# Reading a nanobody interface on a Bifidobacterium DUF3310 protein

The surface this nanobody covers is mostly helical, with an acidic loop along one side, and it mixes exposed hydrophobic side chains with arginines and a few other polar groups. It belongs to a DUF3310 domain-containing protein from Bifidobacterium, and the sequence shown may be just one domain of that protein. The binder is a 119-residue VHH.

Target sequence: MNKHWVNDPINSPDHYTRSHPGMECIDLTVDTSFCMGNAIKYLWRYHSKGRPVEDLEKARWYLCRCIERGERIAWTRQQRDMLSRLIGQAETVVDCPEYRVWRGIALGDLDSALYDLDQLIEQEENQ

Starting nanobody: QVQLVESGGGLVQAGGSLRLSCAASGISSSIDEMGWYRQAPGKERELVAGILISIDLEYYADSVKGRFTISRDNAKNTVYLQMNSLKPEDTAVYYCAADLRGFDSKRYWGQGTQVTVSS

Co-folded model of the target and the binder:
């Protein structure tokens, strides 16, 4: 909620979080299902906690639950604005996996998002 | 076979405007996304703007926000890029791109159109 929390100099300095400054994850997840909210949460933060592969595997687990339940997503106007920023930030290099995961989530094409999440996990494992 | 045809490039003075067009043809499945990318000499191709077609979600690179606007014409499978307040650093070849729906979809590219912004 509070931008001050994102910039906490004790535990989450800007340099180490790799979060999405200027945006709050809760504002995207609050109106989603439990499983989609958790998938987004772990995808949102995977750079910032020191265990990126573990966070992406958790995102994957929840995304699989969304698929099994046949979840469909309708975004609010605020959520659309946030997704637009996330996609624009992730597409710094043409055709990267993280961009494609966010795109799939935005489109509600969760099978494609899962495929690309597996590519992102493989990429992180090879670092 | 998918074909993307760009038009509207050219030479313009700094502060000026241009409008690029991209018409898609040969479409056998739904288009998930259309967008514009650019490449200056010696640099990698980079995002300019895109739109997720089914939900009309526009997105922009930070360097062009507020100056460029992407739009589309559903009846013609055409996207446009309105470029205002052009700067010399906007000089590049601009490429239209389209992604079709599907797991194994590939990004299709146009031939590119040169935009040159003089001081």
């Amino acid at each position: 909620m509070n931008k001050h929390w994102v910039n906490d100099p004790i535990n989450s300095p800007d340099h180490y979080t790799r979060s999405h400054p200027g945006m709050e994850c809760i504002d995207l997840t609050v109106d989603t299902s439990f499983c989609m909210g958790n998938a987004i949460k772990y995808l949102w933060r995977y750079h910032s906690k020191g265990r990126p592969v573990e966070d992406l595997e958790k995102a994957r687990w929840y995304l699989c639950r969304c698929i099994e339940r046949g979840e469909r997503i309708a975004w609010t106007r605020q959520q659309r604005d946030m997704l637009s920023r996330l996609i624009g930030q992730a597409e710094t290099v043409v055709d990267c996996p993280e961009y494609r995961v966010w795109r799939g989530i935005a489109l509600g094409d969760l099978d494609s998002a899962l495929y690309d999440l597996d590519q992102l996990i493989e990429q992180e494992e090879n670092q | 076979q998918v074909q993307l045809v760009e038009s509207g490039g050219g030479l313009v003075q700094a502060g000026g405007s241009l409008r690029l067009s991209c018409a898609a043809s040969g479409i056998s499945s739904s288009i998930d996304e259309m967008g514009w990318y650019r490449q200056a000499p010696g640099k990698e191709r980079e995002l300019v703007a895109g739109i997720l077609i089914s939900i009309d979600l526009e997105y922009y690179a930070d360097s062009v926000k507020g100056r460029f606007t992407i739009s589309r014409d559903n009846a013609k499978n055409t996207v446009y890029l309105q470029m205002n307040s052009l700067k010399p650093e906007d000089t590049a070849v601009y490429y239209c791109a389209a992604d079709l729906r599907g797991f194994d979809s590939k990004r299709y590219w146009g031939q590119g159109t040169q935009v040159t912004v003089s001081s």

Numbering runs sequentially along each chain and follows no antibody scheme. All structures and binding effects here come from computation, so none should be taken as an experimental result.

In the starting model, CDR2 lies across the target's R80, S84, I87, Y99, R103, A106 and L107. Acidic residues from CDR1 and CDR3 meet target R103, while the nanobody framework covers E91 and V94 in the target's loop. Each mutant is built on, and compared with, the best design so far, which I call the working design. Substitutions always refer to the nanobody.

## 1. S54A

S54A is essentially level with the starting design by the score. This CDR2 serine only grazes the target's L107, and alanine does the same. The hydroxyl has no steady partner on the target, which probably explains why removing it matters so little. The starting sequence remains the working design.

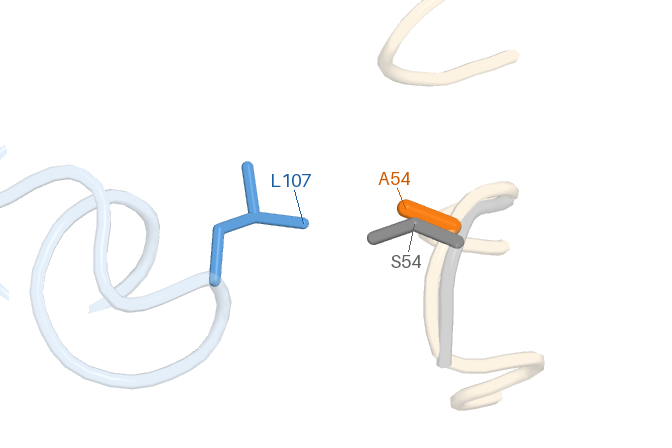
S54A is shown beside target L107, with the old side chain in gray, the new one in orange and the target's residues in blue. Here and below, any dashes link polar atoms that lie close in one sampled model; the text counts only contacts that most of the models share.

## 2. D32E

With D32E, the modelled interface improves. The CDR1 aspartate rests against target L107 but also sits near target D109, putting two negative charges close together. Glutamate keeps the L107 contact, and the close approach to D109 disappears. Its extra methylene plausibly lets the carboxylate point elsewhere while the aliphatic part stays on the leucine.

The gain comes despite two losses: binder Y59 gives up its hydrogen bond to target Y99, and binder F103 comes away from target D111. D32E enters the working design.

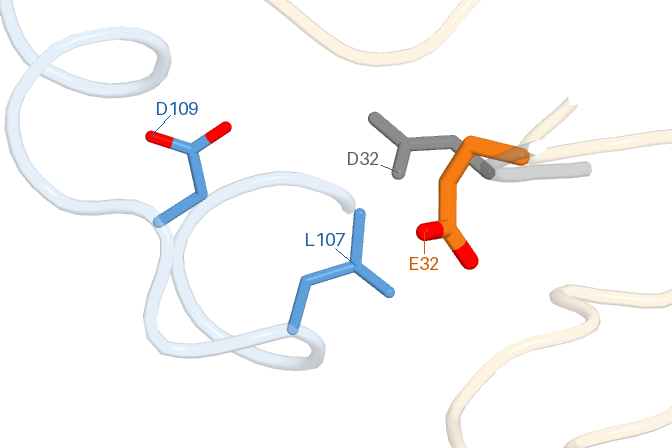
D32E is drawn with target residues L107 and D109.

## 3. I55K

I55K brings a large predicted loss. In the working design, this CDR2 isoleucine nestles against the target's A106 and L107, and its backbone hydrogen-bonds to target R80. The lysine mutant cannot be placed on the target with confidence, so there are no new contacts to read. A reasonable inference is that a charged, flexible side chain makes a poor cover for this hydrophobic patch, especially with an arginine nearby. The isoleucine stays.

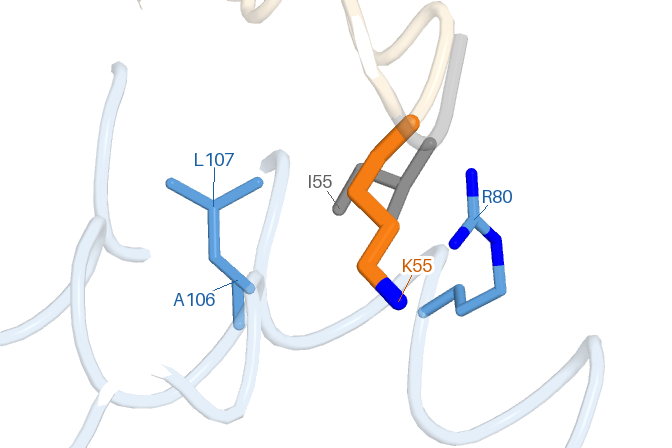
I55K appears with target R80, A106 and L107.

## 4. D99E + S105K

The CDR3 pair D99E + S105K is favored by the calculation. Binder D99 has a salt bridge to target R103 and a hydrogen bond to target Y99. The longer glutamate drops that hydrogen bond but bridges to both R100 and R103. Binder S105 only brushes target R103, whereas lysine reaches out to hydrogen-bond with target S112 and form a salt bridge with target D116.

Elsewhere, binder Y59 recovers its hydrogen bond to target Y99, and binder R107 adds a salt bridge to target D95. Both substitutions bring a charge within reach of an opposite one, but since they arrive together, the credit cannot be divided. Both are carried forward.

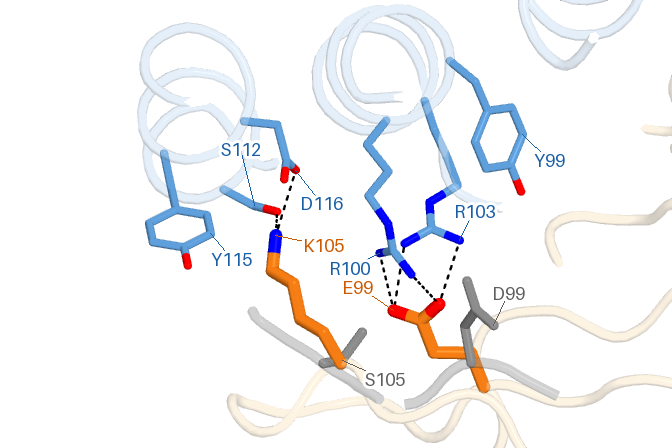
S105K and D99E are shown among target Y99, R100, R103, S112, Y115 and D116.

## 5. Y59K + R107L

The modelled interface deteriorates sharply with Y59K + R107L. Binder Y59, in CDR2, lies against the target's S84, I87 and Y99 and hydrogen-bonds to that tyrosine. Binder R107, in CDR3, hydrogen-bonds to the same tyrosine and forms salt bridges with target E91 and D95.

No reliable binding arrangement emerges for the mutant. Removing an aromatic contact and the charge partner of the acidic loop at once may leave too little to position the nanobody, though this mutant alone cannot say which matters more. Neither substitution is kept.

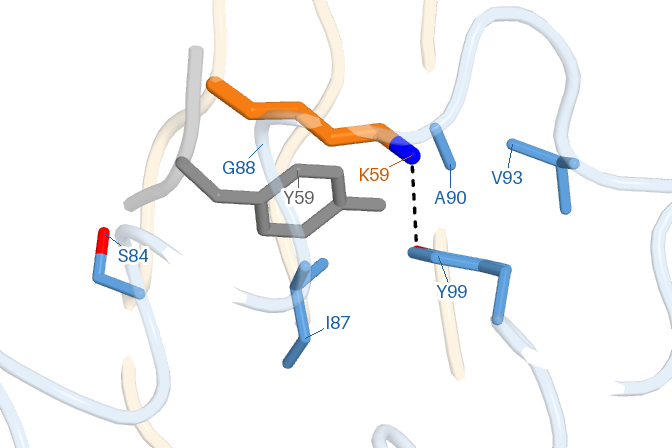
The Y59K substitution is pictured with nearby target residues, including S84, I87, G88 and Y99.

## 6. R107L

On its own, R107L is inferior by the score. Leucine makes only glancing contact with target V94 and D95, and it cannot replace the arginine's salt bridges to E91 and D95 or its hydrogen bond to target Y99. The effects spread: binder Y37 loses both its hydrogen bond and its packing with target E91, and binder Y59 loses its bond to target Y99. A new contact between binder E44 and target V93 does not compensate.

The arginine does sit near the target's positive R100 and R103, but its favorable pairings appear to outweigh that, and it is retained. Because this loss is smaller than that of mutant 5, Y59K probably added damage of its own there.

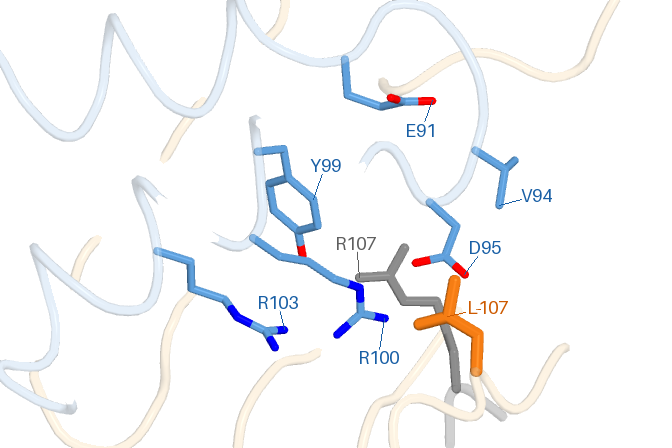
R107L is drawn with target E91, V94, D95, Y99, R100 and R103.

## 7. E58M

The calculation shows no real preference between E58M and the working design. This CDR2 glutamate hydrogen-bonds to target S84 through its backbone, and its carboxylate has no steady target partner. With methionine, only a light touch on S84 remains. Apparently neither the charge nor that one bond is decisive, and E58 is left in place.

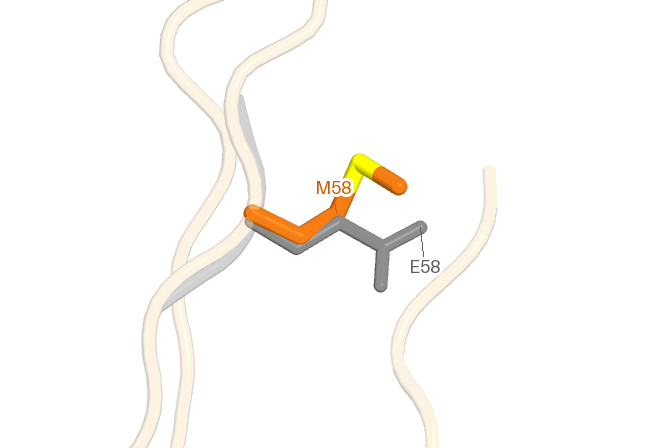
E58M is shown alone, with no target residue near enough to draw.

## 8. E58D

E58D gives neither a predicted gain nor a predicted loss. Aspartate preserves the backbone hydrogen bond to target S84, as one might expect for an interaction that does not use the side chain. Together with the methionine result, this suggests that the target is fairly indifferent to the side chain at position 58. The working design is unchanged.

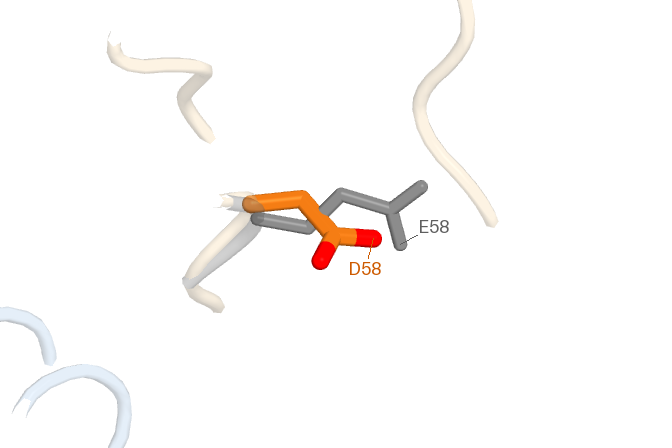
In this view of E58D, no target residue is close enough to be included.

## 9. L57R + Y59T

L57R + Y59T is strongly disfavored by the calculation. Binder L57 normally leans on the target's R80 and S84, next to the spot where binder Y59 covers S84, I87 and Y99. With both replaced, the model finds no convincing way to seat the nanobody.

Arginine would bring a positive charge toward target R80, and threonine is much too short to fill the space of a tyrosine ring. Either could be responsible, and the pair does not separate them. Both original residues stay.

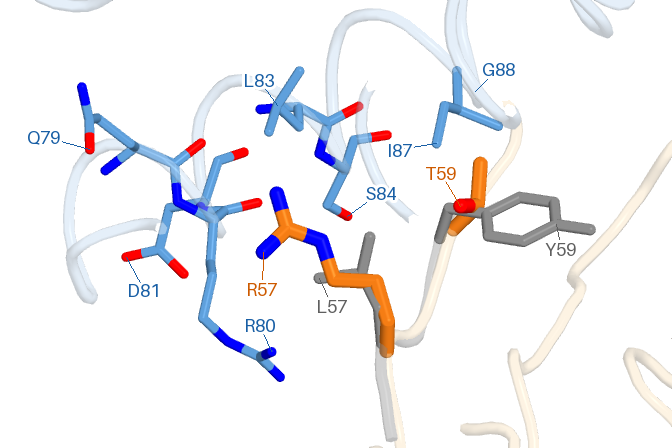
L57R and Y59T are laid onto the earlier design's pose, near target residues including R80, S84, I87 and G88.

## 10. L52M

L52M results in a predicted loss. The CDR2 leucine sits against the target's R103 and L107. Methionine keeps both contacts and also reaches target I87, so the contacts alone do not explain the result. One possibility is that compact, branched leucine fits the space better than a longer chain that must give up more flexibility to settle there. Touching more of the target does not guarantee a better design, and L52 is retained.

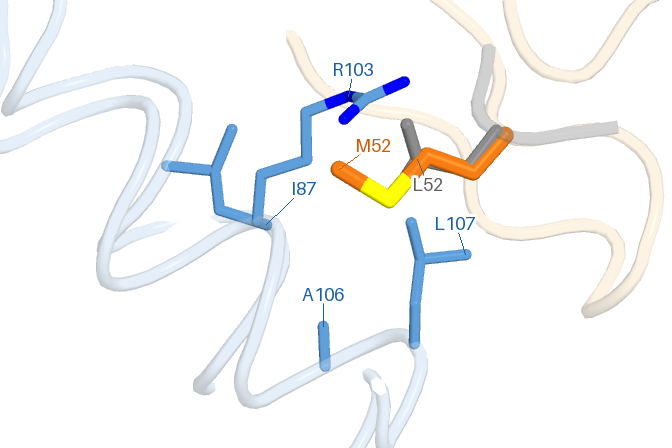
L52M is pictured with target I87, R103, A106 and L107.

## 11. E32L + I55T

For E32L + I55T, the modelled interface deteriorates. In CDR1, leucine touches target L107 just as glutamate does. In CDR2, threonine keeps the backbone hydrogen bond to target R80 but loses the isoleucine's contacts with A106 and L107. The neighboring binder D56 also loses its backbone bond to R80, while binder E33 gains some packing against target Y99.

The lost contacts cluster around position 55, and the lysine in mutant 3 also fares badly there, which suggests a need for a sizeable hydrophobic residue. Still, neither substitution is tested alone, so E32L may share the blame. Both are discarded.

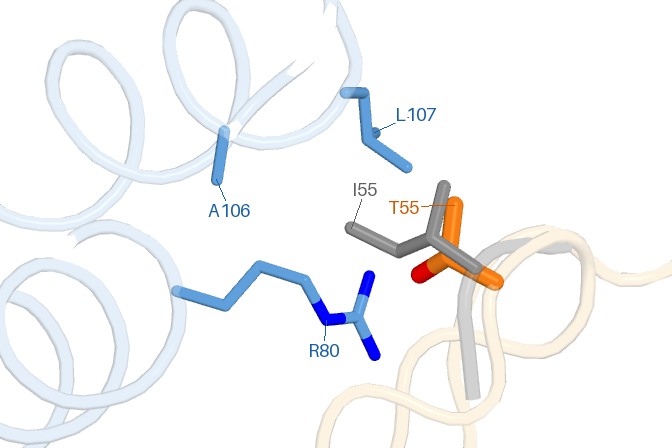
The I55T substitution is shown with target R80, A106 and L107.

## 12. L52Y

L52Y is far inferior by the score. Leucine fits against target R103 and L107, but the tyrosine mutant yields no trustworthy placement. A rigid ring with a polar tip may simply be too much for this space. That reading agrees with the milder loss for methionine, which is also longer than leucine but can bend. The working design keeps L52.

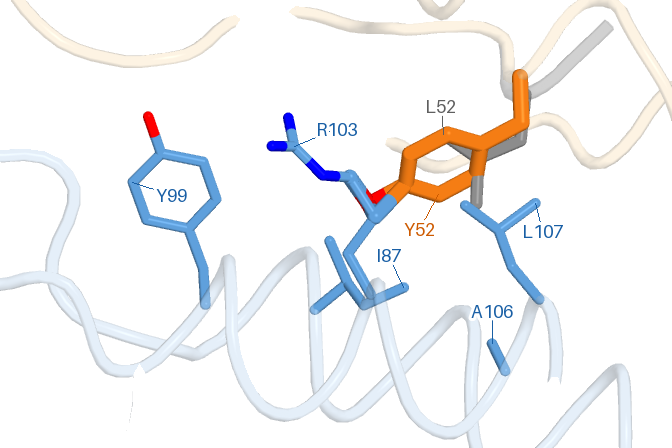
L52Y appears with target I87, Y99, R103, A106 and L107.

## 13. D104S

D104S produces a predicted gain. Neither aspartate nor serine at this CDR3 position makes a lasting contact with the target. The only new feature is that binder E99 now lies near target D95, a like-charge pairing that should not help. The contacts therefore leave the gain unexplained, although removing an unpaired charge or altering the shape of CDR3 could be involved. D104S joins the working design.

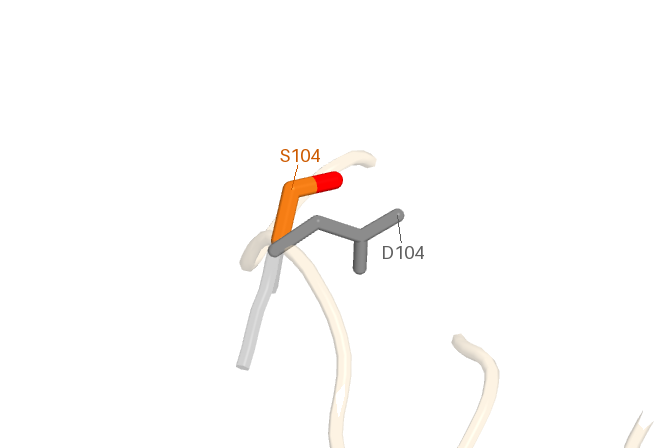
D104S is shown without target residues, since none lies close enough to draw.

## 14. E33S + E99S

By the score, E33S + E99S is about equal to the working design. Binder E33, in CDR1, has a salt bridge to target R103 and a hydrogen bond to target Y99. Binder E99, in CDR3, bridges to target R100 and R103. All of these go, but each serine hydrogen-bonds to R103, and the backbone of binder S104 picks up a bond to R100.

The like-charge pairing of binder E99 with target D95 also disappears. On the other hand, binder E32 comes near target D109, and binder R107 loses its bond to target Y99. The changes seem to balance, suggesting that the target's arginines can accept neutral hydrogen-bond partners in place of acids. With no improvement, the glutamates stay.

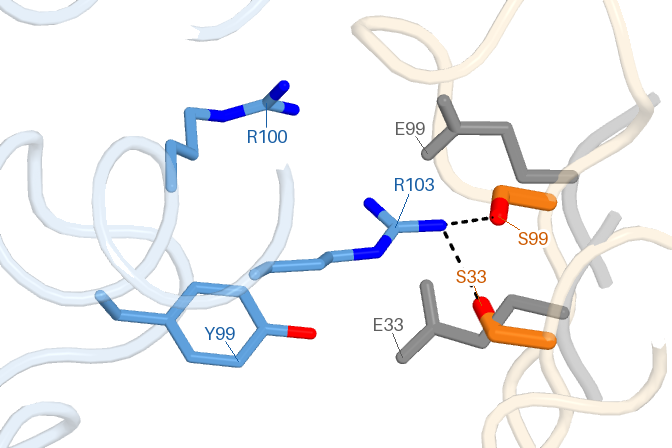
E99S and E33S are drawn with target Y99, R100 and R103.

## 15. Y59S

Y59S is disfavored by the calculation. In the working design, this CDR2 tyrosine spans the target's S84, I87, G88 and Y99 and hydrogen-bonds to Y99. Serine still touches I87 and finds a hydrogen bond to the backbone of S84, but it no longer reaches G88 or Y99. Binder R107 also loses its salt bridge to target E91, its packing against D95 and its bond to Y99.

This single substitution suggests that the ring both fills space and supports the neighboring polar network, which fits the poor results of the pairs containing Y59K and Y59T. The tyrosine is kept.

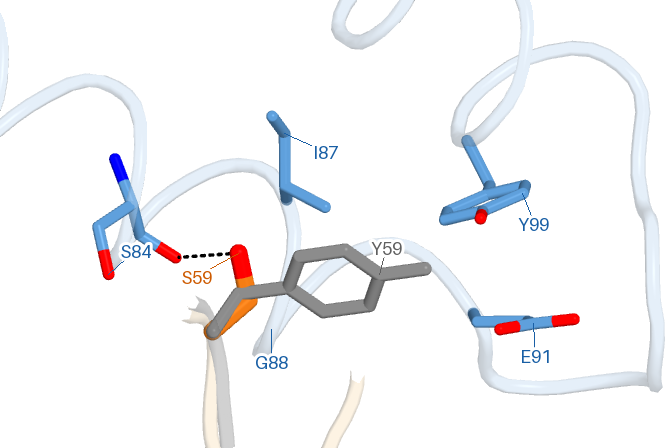
Y59S is shown with target S84, I87, G88, E91 and Y99.

## The resulting design

The best design overall is mutant 13, which carries D32E + D99E + D104S + S105K. It is far superior to the starting nanobody by the score, and its interface is predicted with confidence.

Final nanobody: QVQLVESGGGLVQAGGSLRLSCAASGISSSIEEMGWYRQAPGKERELVAGILISIDLEYYADSVKGRFTISRDNAKNTVYLQMNSLKPEDTAVYYCAAELRGFSKKRYWGQGTQVTVSS

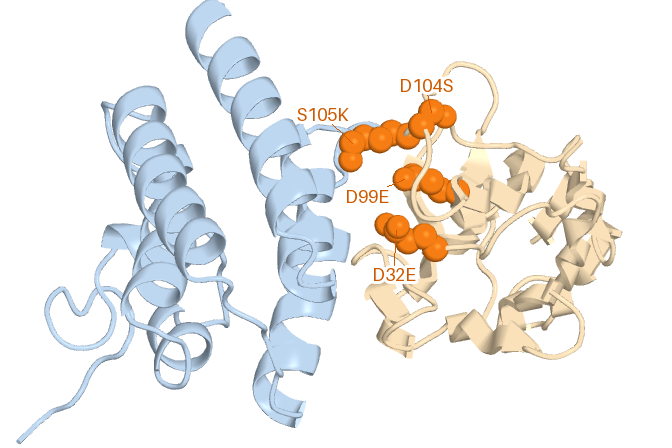
The whole final complex is shown with the target in pale blue, the binder in pale orange and the side chains that differ from the start as orange spheres.

## What this target wants from a binder

The predictions favor a well-fitted hydrophobic core in CDR2: leucine at 52 against target R103 and L107, isoleucine at 55 over A106 and L107, and tyrosine at 59 across S84, I87, G88 and Y99. Binder L57 also belongs to this surface, though it is never tested alone. Framework residues Y37, R45, L47 and W109 cover the target around E91 and V94, but their side chains are not varied.

Around that core, the calculation favors arginine at binder 107 to pair with target E91 and D95. It prefers glutamate to aspartate at 32, and serine to aspartate at 104. Lysine at 105, reaching target S112 and D116, is favored in combination with glutamate at 99. Binder positions 33 and 99 supply polar partners for the target's arginines, with two serines doing about as well as two glutamates. Positions 54 and 58 tolerate the substitutions tried.

The changes to avoid, according to the predictions, are a longer or bulkier residue at 52, a positive charge at 55, loss of the ring at 59, and a hydrophobic replacement for the arginine at 107.